Q: The target is a restriction endonuclease from Actinomycetes, possibly one domain of it: MPQDTVPVSASAGQSPADIETMRAVVRIVLAEDSLPPGMGEVETLLAQMRGHMQLLIPDIEQAAERLPHDDVPRYCALACVGEARAKLSANASRAVDLEYAGKLARSLRALCDHYENLGGPAQ

The starting minibinder is: SSEEIEEEYEYLLRSGKGFIKLLSEEIESIEDPELMKELLKQAKKFTKSAIKKVKDFIEKHENTEELEEILEELEEFLEELKAR

Computed backbone of the complex, before any changes:
């Protein structure tokens, strides 16, 4: 719900998912076109990815609810969501490291793919 | 009608390529052994069903070269699933 306090729009989590921003974080973590991030960057990137995944998961589930229960794209999307939730519930005492960041990034990449496959506008 | 046949052809092309990609990505991303076991079981089931549908279409119609390529991909995918 928007608030009258300034800046209200910055705190609203109801805008459409910005897939391009999320994929950019994935590319940094997975070092697809660059050197791996340093350990200080990893902590910030983990926080960003957790936030992105928390935004995408409800949207994907909502889109999946509109599909038949035996739909293959639906099954794959919900399986991805299930594992992503398990990765997010890994407790905060888990060491901040690039291996864990890589696991989250691979899940986030898959969530972005599923979001576009299920919720993209009709062409 | 020829329009209905063309629509089914295009549907099989899209769904065949799309679901191989999706299942492959899930298989590569799933790290939990119990989830992997269930995913492989379902992937084999979906792939066998897709193979049957594509074969049935190819046997009934002409000019199905692209679906024949999809069939080869589906059969290779099934063998990969069985090897896991």
């Amino acid at each position: 719900m928007p608030q009258d306090t300034v800046p209200v729009s910055a705190s609203a989590g109801q805008s459409p998912a910005d897939i391009e921003t999320m994929r950019a974080v994935v590319r940094i973590v997975l070092a697809e076109d660059s050197l791996p991030p340093g350990m200080g960057e990893v902590e910030t990137l983990l926080a960003q990815m957790r936030g992105h995944m928390q935004l995408l998961i409800p949207d994907i589930e909502q889109a999946a609810e509109r599909l038949p229960h035996d739909d293959v794209p639906r099954y794959c999307a919900l399986a991805c969501v299930g594992e992503a939730r398990a990765k997010l519930s890994a407790n905060a005492s888990r060491a901040v490291d690039l291996e864990y960041a890589g696991k989250l990034a691979r899940s986030l990449r898959a969530l972005c793919d599923h979001y576009e496959n299920l919720g993209g506008p009709a062409q | 009608s020829s329009e209905e046949i063309e629509e089914e052809y295009e549907y099989l092309l899209r769904s065949g390529k799309g679901f191989i990609k999706l299942l492959s990505e899930e298989i590569e991303s799933i790290e939990d052994p119990e989830l992997m076991k269930e995913l492989l079981k379902q992937a084999k089931k979906f792939t066998k069903s897709a193979i049957k549908k594509v074969k049935d279409f190819i046997e009934k119609h002409e000019n199905t070269e692209e679906l024949e390529e999809i069939l080869e991909e589906l059969e290779e995918f099934l063998e990969e699933l069985k090897a896991r």

A: All structures and outcomes here are a structural model's predictions, plausible but unconfirmed by measurement.

Q: What does the binder edit E26V do?

A: Glu26, in the binder's first helix, rests against target Cys76 and Cys80 and hydrogen-bonds to His114. The valine version ranks better and becomes the incumbent, the design that edits build on. Val26 keeps only the Cys76 contact, so the contacts don't explain the gain.

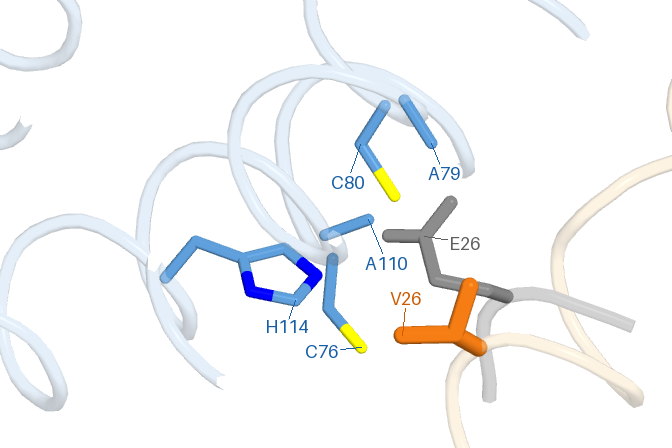
E26V beside target Cys76, Cys80 and His114, with the old side chain gray, the new one orange and target residues blue. Dashes in these pictures mark polar contacts in a single prediction; the text follows the consensus of the predictions, so the two can differ.

Q: What about Q42I?

A: Gln42, in the binder's second helix, lies against target Tyr75. Predicted binding is far weaker, and the model cannot place the binder reliably. This spot may prefer a flexible side chain with a polar tip.

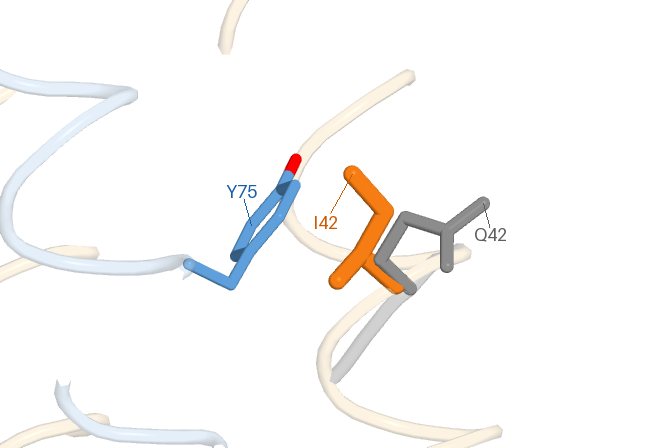
Q42I overlaid on the incumbent's pose, beside target Tyr75.

Q: And F46Y, a turn further along?

A: Binder Phe46 touches target Val72 and Tyr75. Tyrosine ranks far worse, with no dependable binding arrangement. The added hydroxyl may fit poorly in a nonpolar contact.

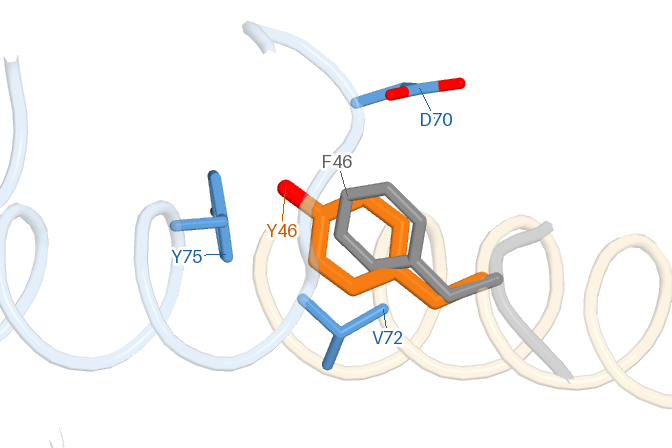
F46Y overlaid on the incumbent's pose, near target Asp70, Val72 and Tyr75.

Q: How does Q42L fare?

A: This again replaces the glutamine against target Tyr75, and predicted binding is greatly reduced. No clear complex emerges, suggesting that hydrophobic bulk cannot substitute for glutamine's shape or amide.

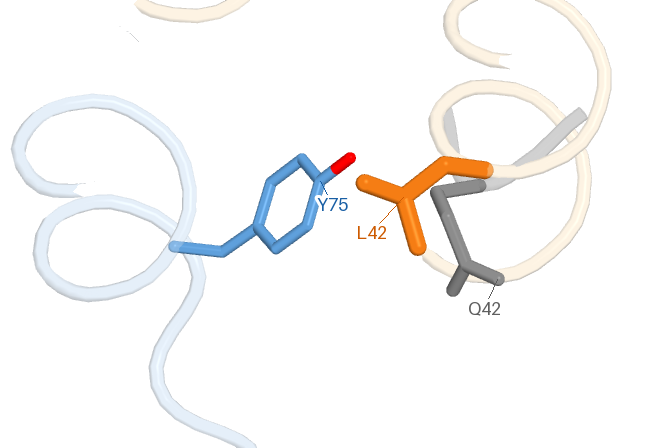
Q42L overlaid on the incumbent's pose, beside target Tyr75.

Q: What happens with L22K?

A: Leu22, in the binder's first helix, sits against target Pro73 and Cys76. The variant is much less likely to bind, by the model. Its placement is uncertain, plausibly because lysine brings charge to a nonpolar patch.

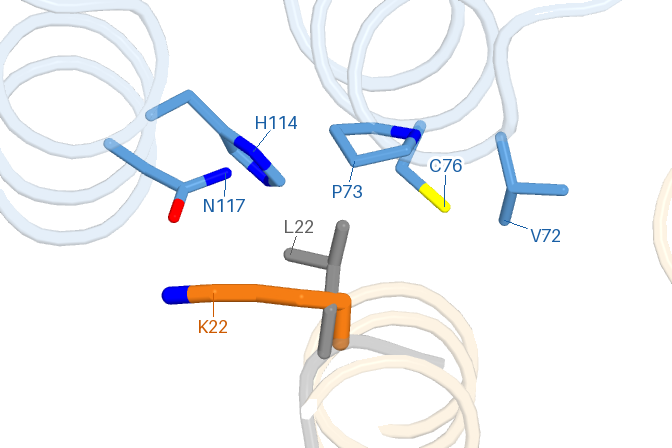
L22K near target Val72, Pro73 and Cys76.

Q: And F46V?

A: The edit removes the ring that meets target Val72 and Tyr75. It ranks far worse and gives no reliable complex. Valine is probably too short; taken with tyrosine, this suggests that both size and nonpolar character matter.

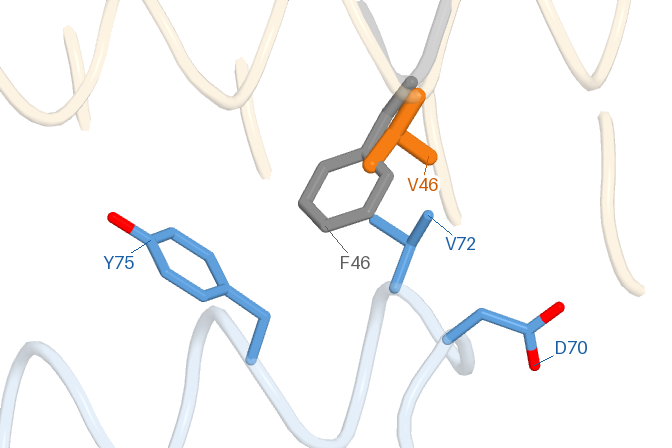
F46V overlaid on the incumbent's pose, near target Asp70, Val72 and Tyr75.

Q: What of I30P together with K53N?

A: Binder Ile30, in the loop, touches target Glu83, while the binder's second-helix Lys53 has no consistent partner. Predicted binding is far weaker, and the docking is unresolved. Proline may distort the loop, but this step cannot separate the edits.

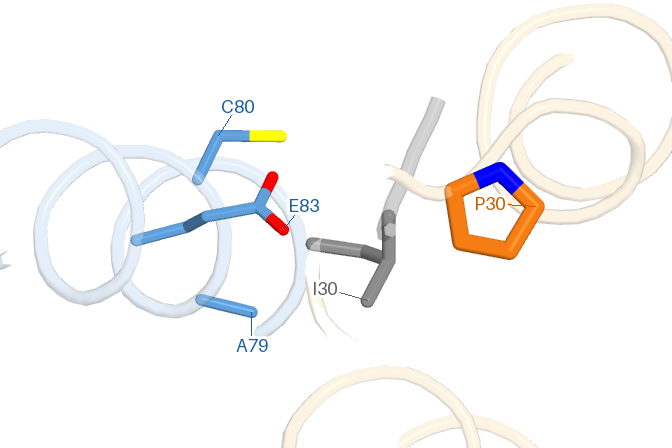
I30P overlaid on the incumbent's pose, near target Ala79, Cys80 and Glu83.

Q: How does S29R compare?

A: Ser29, ending the binder's first helix, only grazes target Cys80, Glu83 and Ala110. Arginine ranks worse, leaving the binder without a settled position. A long, positive side chain may be awkward near target Arg106.

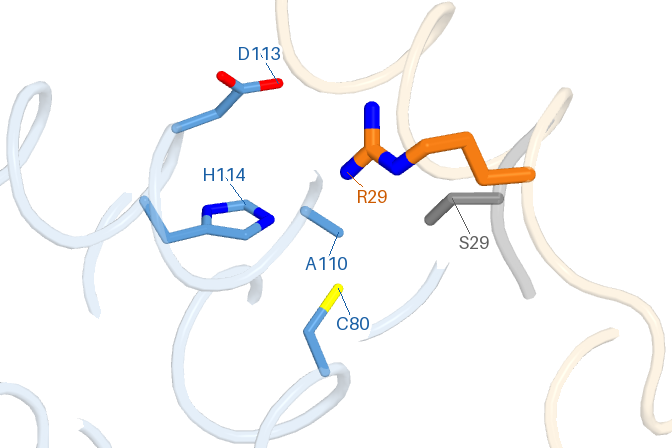
S29R overlaid on the incumbent's pose, near target Cys80, Ala110 and Asp113.

Q: And L39D?

A: Leu39, in the binder's second helix, leans on target Tyr75. Predicted binding is reduced, and the model finds no trustworthy arrangement. Short, charged aspartate is probably a poor partner for that ring.

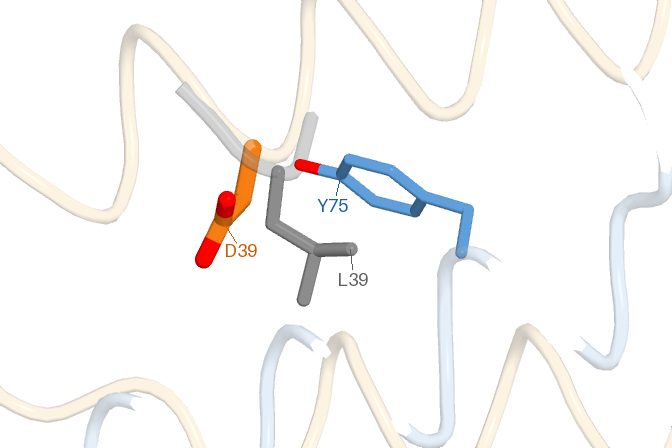
L39D overlaid on the incumbent's pose, beside target Tyr75.

Q: What does I30H do?

A: It replaces the loop isoleucine touching target Glu83, and it ranks far worse. With the complex uncertain, a preference for isoleucine's branched, nonpolar shape is only an inference.

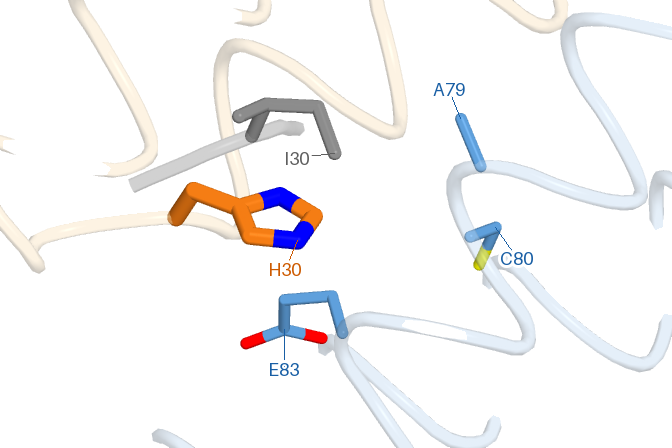
I30H near target Ala79, Cys80 and Glu83.

Q: What about S29L?

A: Here goes the serine that skims target Cys80, Glu83 and Ala110. Predicted binding is greatly improved, so the incumbent now carries E26V and S29L. Leu29 nestles against target Cys80 and Arg106, and binder Glu31 gains a salt bridge to target Lys103. Leucine likely fills space that serine leaves empty.

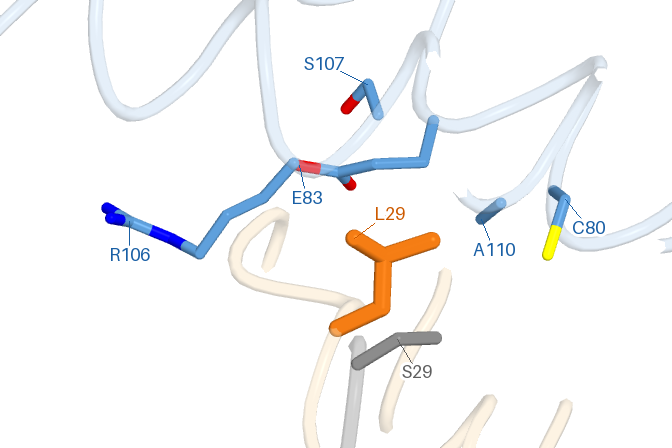
S29L among target Cys80, Glu83, Arg106 and Ala110.

Q: And D32L?

A: Asp32, in the binder's loop, makes a backbone hydrogen bond with target Glu83. Predicted binding is essentially unchanged, and the incumbent stays. Leu32 reaches target Ala86 while binder Glu31 loses its salt bridge to target Lys87, perhaps an even trade.

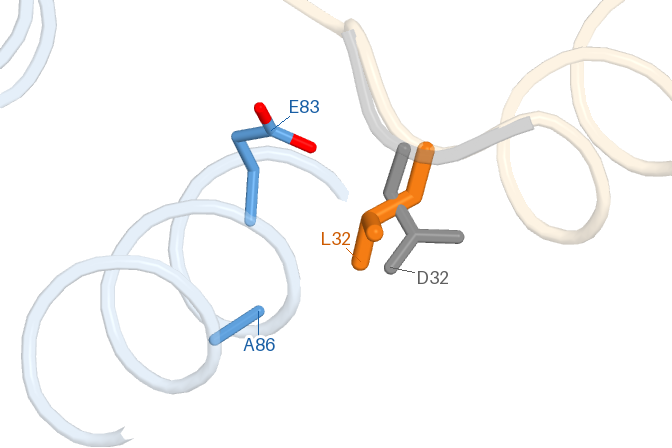
D32L beside target Glu83 and Ala86.

Q: How does I30H fare on this incumbent?

A: Binder Ile30 still contacts target Glu83, and replacing it ranks worse. His30 meets target Ala79 and Glu83, but binder Leu29, Glu31 and Leu35 lose their interactions with target Cys80, Lys87 and Glu83, respectively. The ring seems to unsettle its neighbors.

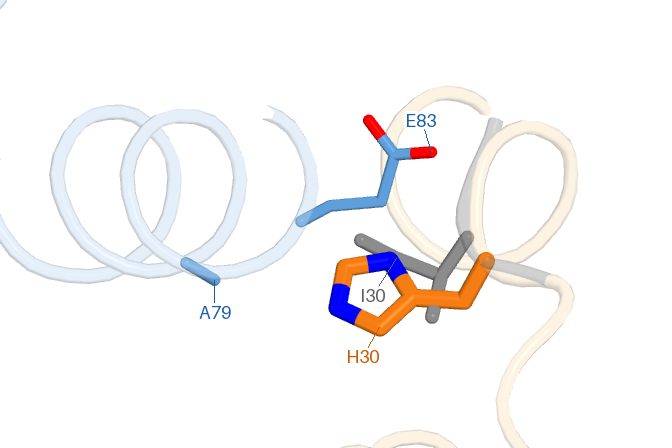
I30H beside target Ala79 and Glu83.

Q: What about L29V with F46M?

A: Binder Leu29 touches target Cys80 and Arg106; binder Phe46 touches target Asp70, Val72 and Tyr75. The pair is far less likely to bind, by the model. Val29 instead makes a backbone hydrogen bond with target Lys87, and Met46 loses target Asp70. First-helix contacts shift toward target Asp113, His114 and Asn117, suggesting that the binder slides, though neither edit alone can be blamed.

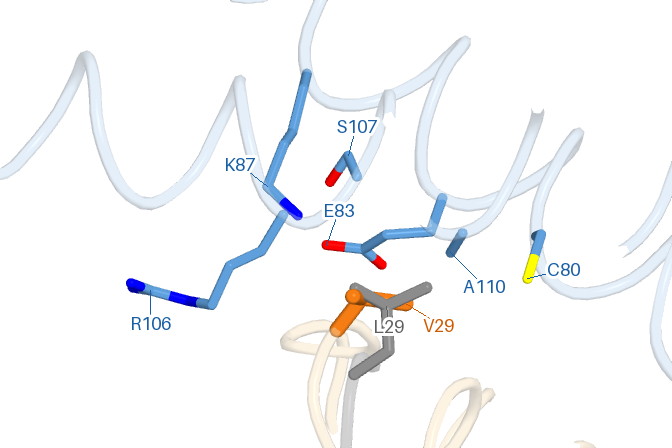
L29V near target Cys80, Lys87 and Arg106.

Q: And F19D with V26E?

A: In the binder's first helix, Phe19 touches target Val72 and Val26 touches target Cys76. Predicted binding is stronger, and both edits enter the incumbent. Asp19 still meets Val72, and the restored Glu26 regains target Cys80 and the His114 hydrogen bond, although binder Glu31 loses its bridge to target Lys87. Since valine ranks above glutamate in the starting design, the gain may come from Asp19 or from Glu26's changed surroundings.

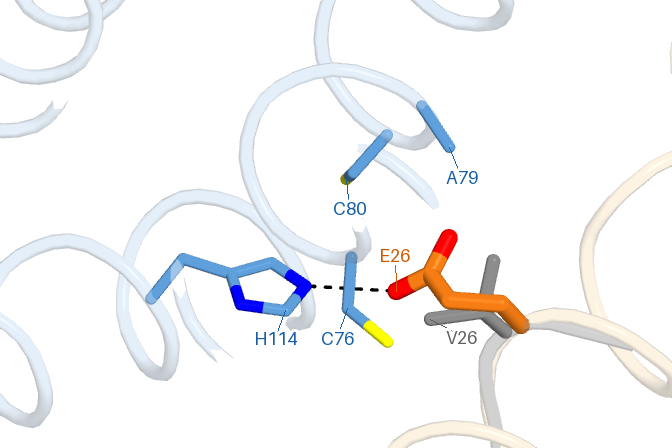
V26E beside target Cys76, Cys80 and His114.

Q: What does L29V do alone?

A: It shortens the side chain lying against target Cys80 and Arg106. The design ranks about the same, so the incumbent keeps leucine. Val29 touches target Ala110, and binder Glu31 recovers its bridge to target Lys87. A smaller aliphatic residue apparently suffices, which casts suspicion on F46M in the earlier pair, though the background differs.

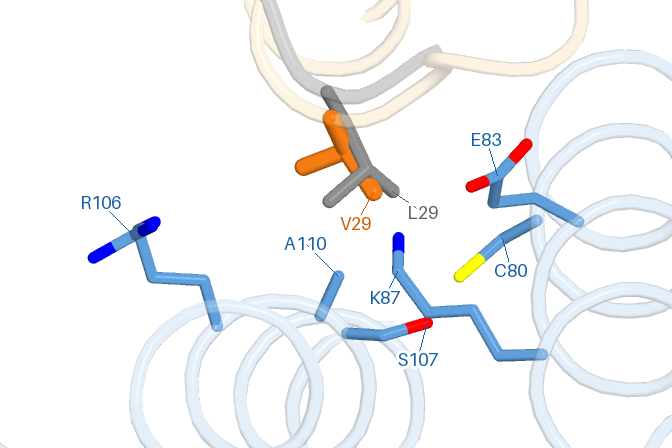
L29V near target Cys80, Arg106 and Ala110.

Q: How about L29Y with Q42L?

A: Binder Leu29 contacts target Cys80 and Arg106, and binder Gln42 contacts target Tyr75. Together the edits rank far worse. Leu42 keeps that contact, but Tyr29 only brushes target Glu83. Binder Glu31 also parts from target Lys103, and binder Phe46 from target Asp70, so both ends of the interface seem disturbed.

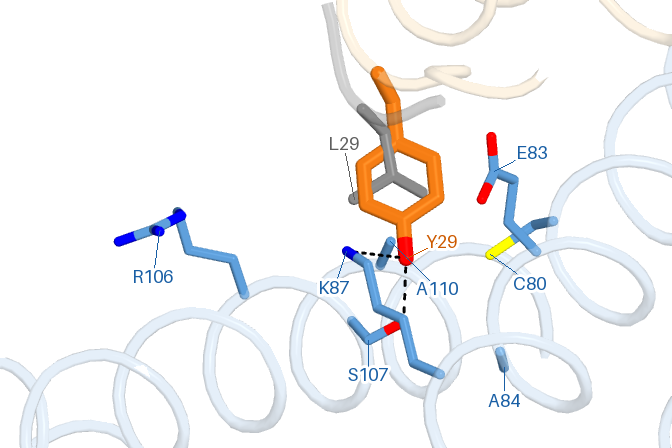
L29Y near target Cys80, Glu83 and Arg106.

Q: And L29Y by itself?

A: The same leucine leaves target Cys80 and Arg106, and predicted binding is reduced. Tyr29 hardly reaches target Glu83 and Arg109, and binder Glu31 again loses target Lys103. The ring is probably too large for leucine's niche. This milder loss suggests that Q42L adds its own penalty in the previous step.

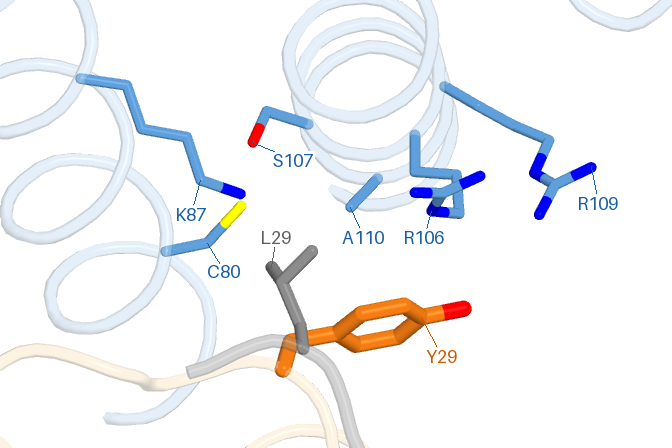
L29Y near target Cys80, Arg106 and Arg109.

Q: Which design is best overall?

A: The incumbent carrying F19D and S29L, with Glu26 as at the start. It ranks far better than the starting design, and its interface is predicted with confidence: SSEEIEEEYEYLLRSGKGDIKLLSEEIELIEDPELMKELLKQAKKFTKSAIKKVKDFIEKHENTEELEEILEELEEFLEELKAR

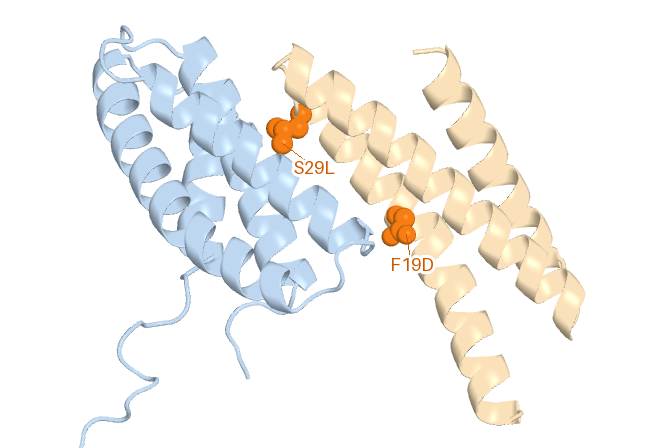
The whole final complex, with the target pale blue, the binder pale orange and side chains that differ from the start as orange spheres.

Q: What does this target want from a binder?

A: The predictions favor nonpolar cover for target Val72, Pro73, Tyr75 and Cys76, supplied by binder Leu22, Leu23, Leu39 and Phe46, with Gln42 alongside. The clearest gain comes from a moderately sized aliphatic residue at binder position 29: leucine against target Cys80 and Arg106, with valine ranking similarly.

In the binder's loop, they favor Ile30 against target Ala79 and Glu83. Binder Glu31 forms a salt bridge with target Lys103, though no edit tests it directly. Binder position 19 need not be aromatic, and position 26 accepts valine or glutamate, the latter hydrogen-bonding to target His114.

On the binder, the predictions disfavor lysine at 22, aspartate at 39, arginine or tyrosine at 29, histidine and possibly proline at 30, isoleucine or leucine at 42, and tyrosine, valine and possibly methionine at 46.